The target is the acyl carrier protein of Streptomyces achromogenes.

Target sequence: MNYDDLAGLLVRMFDIDPVDLSPGTTLQQLDLDSLASVELAVACNEQFNTAVEETSFTPEHRLADIVTLLRPTGPSHQPNPRTGQGTKTDTDKQRQRRGR

Starting antibody Fv, numbered sequentially along each chain: VH: EVQLVESGGGLVQPGGSLRLSCAASGFTLSEYAIHWVRQAPGKGLEWVGLIKTSRGILIYDPKFQDRATISADNSKNTAYLQMNSLRAEDTAVYYCARQHRKNIKYWGQGTLVTVSS VL: DIQMTQSPSSLSASVGDRVTITCRASRDINDYLNWYQQKPGKAPKVLIYYTDELEEGVPSRFSGSGSGTDYTLTISSLQPEDFATYYCLQYLNNQYTFGQGTKVEIK

Folding the sequences together gives this model.
């Protein structure tokens, strides 16, 4: 997964103004609190098949730092399929209807 | 109630400069991204750049970066586009527009700049 | 640089026709795509944002779809007020690129 994938997830989850997103933007600058940061980590694990600890994100993390934290550590490392899978087969990217 | 009004267009000589204004009302300009977009007569839309002062964001399309300056005066609730070294191909209607969430939603009516040699 | 190719450049249609306009990006733009309508002498008006979200007050005959590099605006039953020029806009990573436009004309 890359920065563009993370940025797209943020826009879908939190209705963030895309103008505010850059690799150098921090979670604090996006006004994401600790609950939102946990929700983001859970969503990243589900959408990108990663296994980051759900409390690993801090307000000072830039989006580029989060991309680094989500990088796989080895070729065979997968989260538990039951936990890390919250997905259908083929394309798990779903178009979200965004109200706010 | 949200309104944007461009001004400062007109006839300019090639090589000249001009400064366009985008007066905002019904909202606090510094809290939103303000885009500049232009359209040559009979042609398509072309993005020039944006400013969002509350986040310190200032971005240009690379083709304009060496001769355009976008700025804002928050006390006047107004954004500006300065263009230098004007050419005939810079003849266009210039719009300012305000971001709303995922879209460039609120547009001014535009101001015409004519660069005539 | 992300390039946008919009097609067709123009089309002629009758009231009641189904109209389809497409935009293709030079790379995956992660659904960062809006559709605008412009009538002569007027500023553009947003119809669809973020690929498929309908702007307030826009009639439901307008819809957007697509993913990756290929995106579509559909007008299910063309009305007299829909004769206009349509533009897509991609905005991935604060890089903004309009398509060249599609003029929809009376047949």

All structures here are computer models, and the effects on binding are predicted from them rather than measured.

Should VH A33V be avoided?

Yes, predicted binding drops sharply. In the starting design, which is the first baseline, this CDR-H1 alanine rests against target V19. With valine there, the mutant cannot be placed reliably on the target. The space beside V19 may be too tight for a branched side chain.

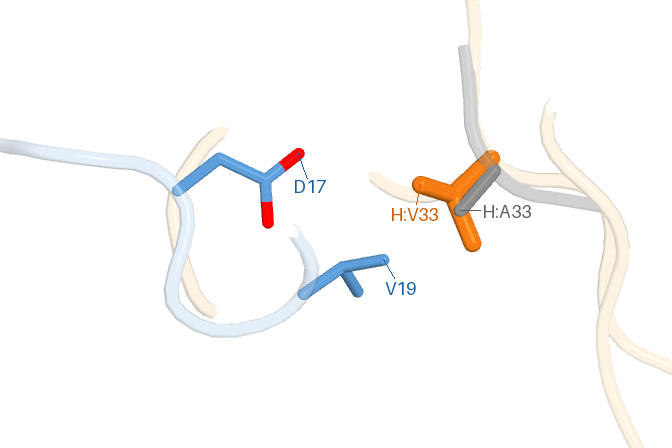
VH A33V near target D17 and V19, with the old side chain in gray, the new one in orange and target residues in blue. Only one of the repeated predictions is pictured each time, with dashes for its possible hydrogen bonds; only those that persist from model to model count as bonds in the text.

Is there any binding benefit from VL Y49R?

No benefit and no harm are predicted. The framework tyrosine has no consistent contact with the target, and arginine only grazes target D15. Elsewhere, VH R101 gains a hydrogen bond to the D15 backbone while VH K102 loses its packing against target P18, changes that may cancel out. The baseline keeps its tyrosine.

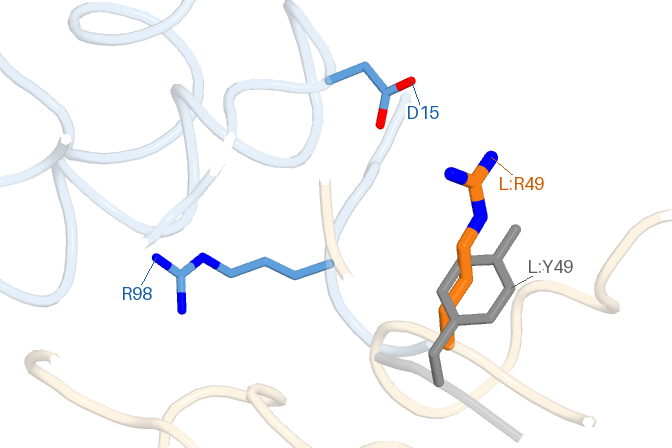
VL Y49R, shown with target D15 and R98.

What happens to binding when the antibody carries VL T51Y?

Predicted binding stays about level. The CDR-L2 threonine makes no lasting contact, whereas tyrosine hydrogen-bonds to target R97 and lies against it. R97 belongs to the target's highly polar tail, which may be too flexible to reward an added contact. The mutation is not kept.

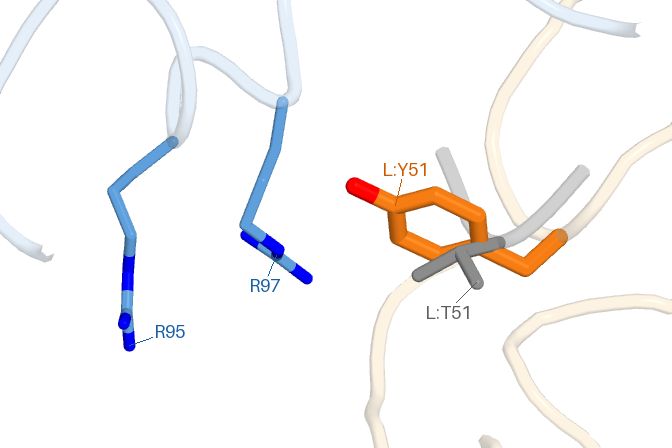
VL T51Y, shown with target R95 and R97.

Is binding diminished in the VL D31G mutant?

Yes, it is predicted to be diminished. The CDR-L1 aspartate only brushes target R95. Glycine loses even that, and the antibody shifts on the target. So faint a contact hardly explains the decline, though glycine could be loosening the loop. The aspartate stays.

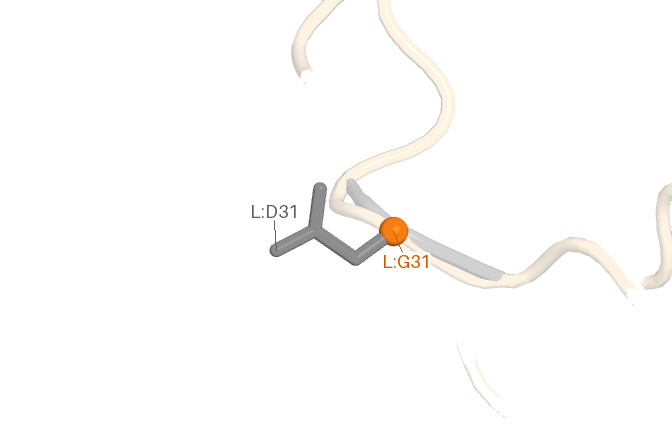
VL D31G, with no target residue close enough to be drawn.

Does VL Y91V make the antibody bind better?

No, it is expected to bind far worse. The CDR-L3 tyrosine lies against target P18, and the valine mutant has no dependable binding position. Aromatic rings pair well with proline, and valine is probably too short to supply the same surface.

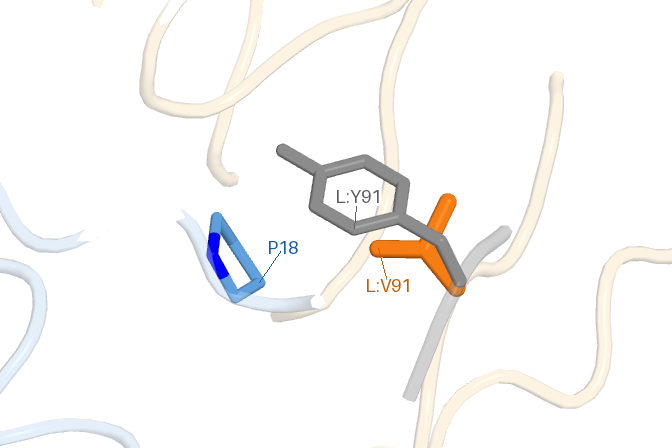
VL Y91V, shown with target P18.

Is binding gained or reduced with VL T51E, E53Q and N94W together?

Greatly reduced, by prediction, and no convincing complex emerges. VL T51 and E53 in CDR-L2 have no regular target partners, but VL N94 in CDR-L3 both packs against target V19 and hydrogen-bonds to its backbone. That makes the bulky tryptophan a natural suspect, although its effect cannot be separated from the other two. None of the three is kept.

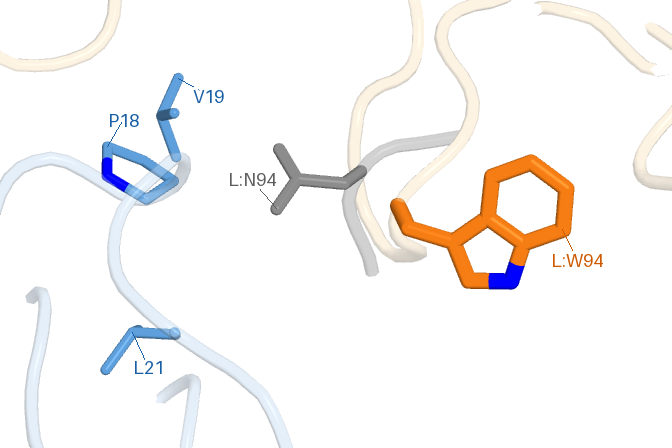
VL N94W, one of the three mutations, shown with target P18, V19 and L21.

Should VL N93Y be avoided?

Yes, computed binding falls steeply. This CDR-L3 asparagine hydrogen-bonds to target D4, and with tyrosine the antibody's placement becomes uncertain. Tyrosine can also form hydrogen bonds, but its hydroxyl sits at the far end of a large ring and may overshoot the partner. The starting design remains the baseline.

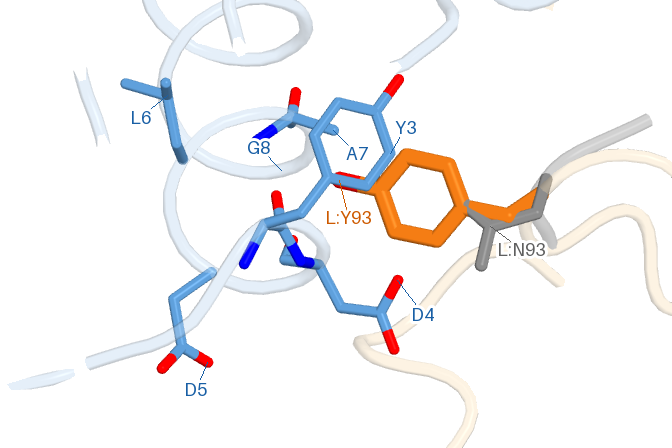
VL N93Y, shown with target residues Y3 through G8.

Is there any binding benefit from combining VH T53P, VH R101Q and VL N30H?

Yes, a predicted benefit, and all three enter the baseline. VH position 53 in CDR-H2 has no consistent target contact as either threonine or proline. In CDR-H3, glutamine keeps the arginine's packing against target D15 but gives up the salt bridge. In CDR-L1, histidine packs against target D4, whose backbone the asparagine had hydrogen-bonded.

The antibody also shifts. VH R55 gains packing against target D20 and loses its hydrogen bond to the target Q29 backbone, while VH K102 trades its salt bridge with target D15 for a hydrogen bond to the target V11 backbone. A better overall fit may outweigh the lost charge pairs, but no single mutation can take the credit.

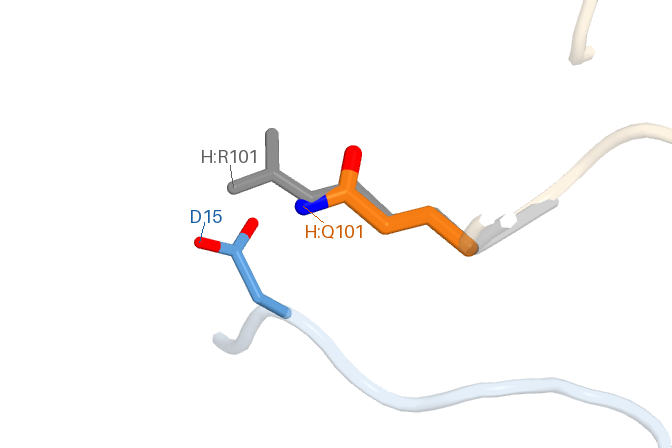
VH R101Q, one of the three mutations, shown with target D15.

What happens to binding when this baseline carries VH I57F?

Modelled binding deteriorates badly. The CDR-H2 isoleucine sits against target V19, and the phenylalanine mutant finds no reliable position. In this setting the larger, rigid ring may be hard to accommodate, and the baseline is unchanged.

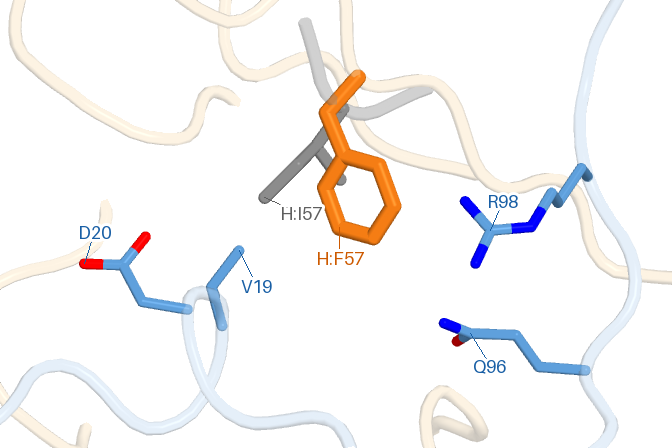
VH I57F, shown with target V19, D20, Q96 and R98.

Is binding diminished in the VL Y32F mutant?

No, it is predicted to be greatly enhanced. This CDR-L1 tyrosine hydrogen-bonds to the backbone of target A7 and G8 in the starting design, but in the current baseline it only packs against target V11. Phenylalanine lies across all three. VL L92 also gains contact with target D4, and VH R55 recovers its bond to the target Q29 backbone.

A likely reading is that the hydroxyl has lost its partners, so removing it lets the ring settle onto a largely nonpolar patch of helix. The mutation joins the baseline.

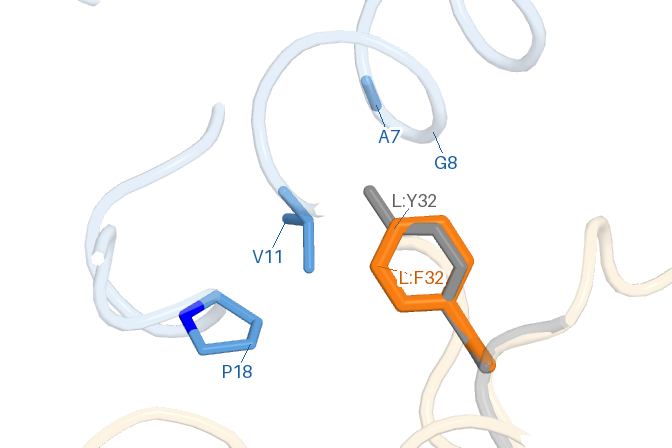
VL Y32F, shown with target A7, G8, V11 and P18.

With VL F32 in place, does VH I57F make the antibody bind better?

Yes, predicted binding goes up, and the mutation is carried forward. Where isoleucine meets target V19, phenylalanine rests against target D20, and the antibody shifts. VH R55 gains hydrogen bonds to target T25 and the D20 backbone, and now packs against target Q29 instead of bonding to its backbone. In exchange, VH L50 loses contact with V19, and VH K52 loses its salt bridge to target D17.

The two VH I57F mutants differ only at VL position 32, so the value of this ring depends on a residue in the other chain. Perhaps a firmer VL anchor lets VH rearrange around it.

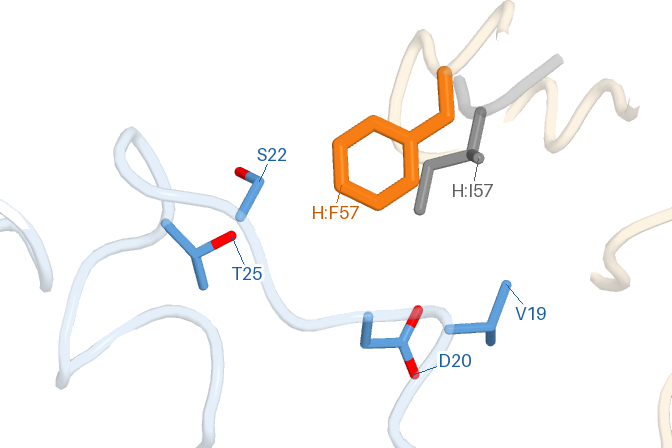
VH I57F, shown with target V19, D20, S22 and T25.

Is binding gained or reduced with VL F32I, L92G and Y96W together?

Reduced, and by a wide predicted margin. In the baseline, VL F32 covers target A7, G8 and V11, while in CDR-L3, L92 meets target D4 and Y96 just reaches target V19. The mutant yields no trustworthy complex. Losing the flat ring, removing the leucine side chain or adding bulk near V19 could each contribute, and all three mutations are dropped.

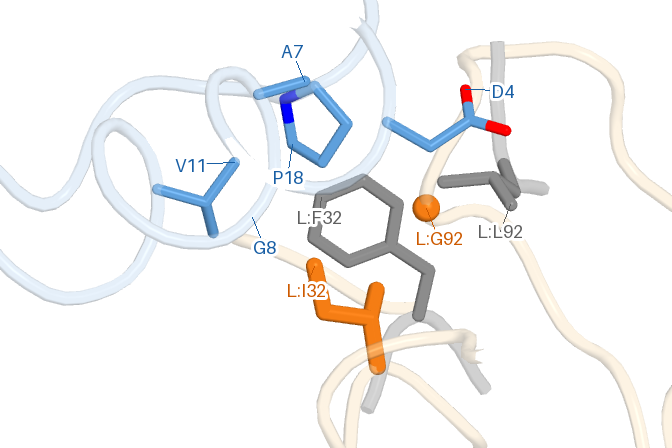
VL F32I and L92G, shown with target D4, A7, G8, V11 and P18.

Should VL Y91K be avoided?

Yes, predicted binding drops heavily. The tyrosine still packs against target P18 in this baseline, and lysine leaves the binding position unresolved. Lysine has length, but a flexible, charged chain is probably a poor substitute for a ring against proline.

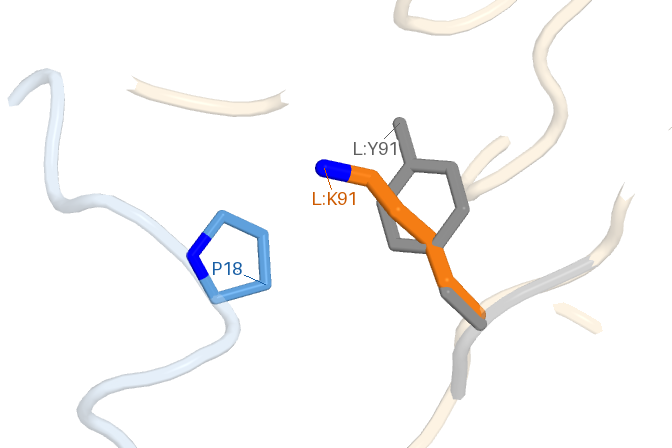
VL Y91K, shown with target P18.

Is there any binding benefit from VL Y91L?

None. It is a major predicted liability, and no reliable arrangement replaces the tyrosine's contact with target P18. Leucine is nonpolar and larger than valine, yet it also fares badly. Taken with lysine, these results suggest that the site needs tyrosine's broad, flat shape, although no other aromatic residue is tested there.

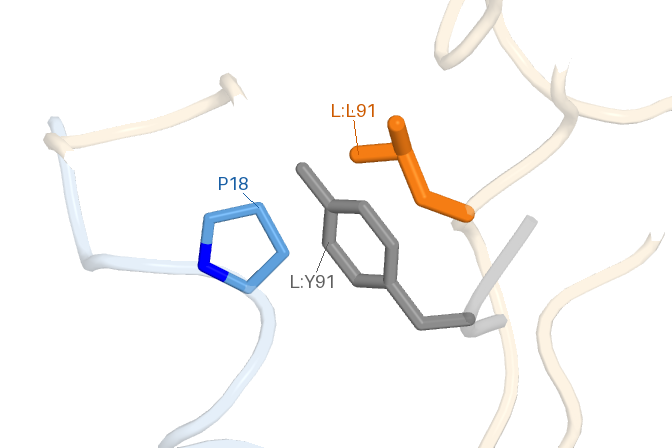
VL Y91L, shown with target P18.

What happens to binding when the antibody carries VH A33M?

It is expected to deteriorate severely. The alanine now only skims target V19, but the longer methionine gives no well-defined complex and is not kept. As with valine, the likeliest reason is a lack of room, whether against the target or within the antibody.

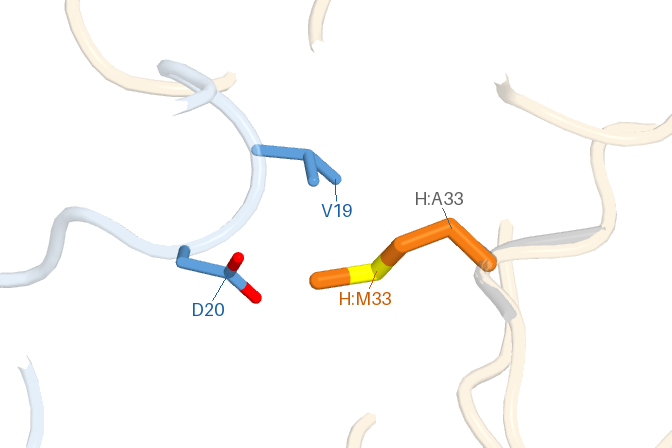
VH A33M, shown with target V19 and D20.

Which design comes out best overall?

The best carries VH T53P, I57F and R101Q with VL N30H and Y32F. It is predicted to bind far better than the starting design, and its interface is modelled with confidence.

Final sequence: VH: EVQLVESGGGLVQPGGSLRLSCAASGFTLSEYAIHWVRQAPGKGLEWVGLIKPSRGFLIYDPKFQDRATISADNSKNTAYLQMNSLRAEDTAVYYCARQHQKNIKYWGQGTLVTVSS VL: DIQMTQSPSSLSASVGDRVTITCRASRDIHDFLNWYQQKPGKAPKVLIYYTDELEEGVPSRFSGSGSGTDYTLTISSLQPEDFATYYCLQYLNNQYTFGQGTKVEIK

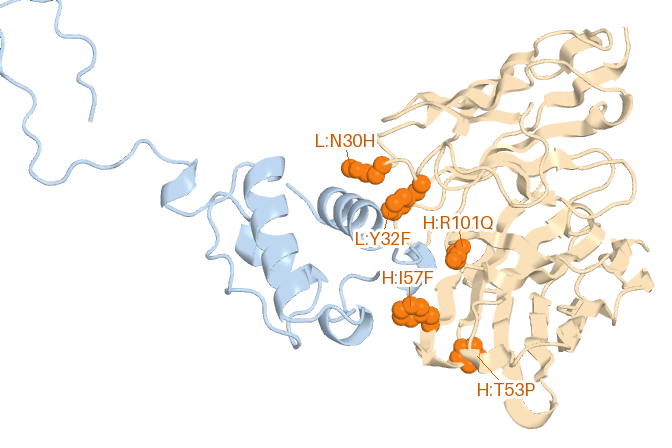
The whole final complex, with the target in pale blue, the antibody in pale orange and the side chains that differ from the start as orange spheres.

What does this target want from a binder?

The predictions favor aromatic rings on its nonpolar patches: VL F32 across target A7, G8 and V11, VL Y50 against V11, and VL Y91 against target P18. Next door, target V19 is held by VH Q99 and by VL N94, which also bonds to its backbone.

The surrounding acidic residues take a mix of positive and neutral partners. In the final model, salt bridges join VH K52 and R55 to target D20, VH K102 to target D15, and VL R27 to target D4. VH Q99 and the VH Q101 backbone hydrogen-bond to target D17, while VL N93 bonds to D4 and VL H30 and L92 pack against it. Phenylalanine at VH 57 adds packing against D20, but is favored only once VL F32 is present.

The predictions argue against enlarging VH A33, replacing VL Y91 with a nonaromatic residue, or putting tyrosine at VL 93 or glycine at VL 31. Extra positive charge at VL 49 and a reach toward the target's tail from VL 51 bring no expected gain.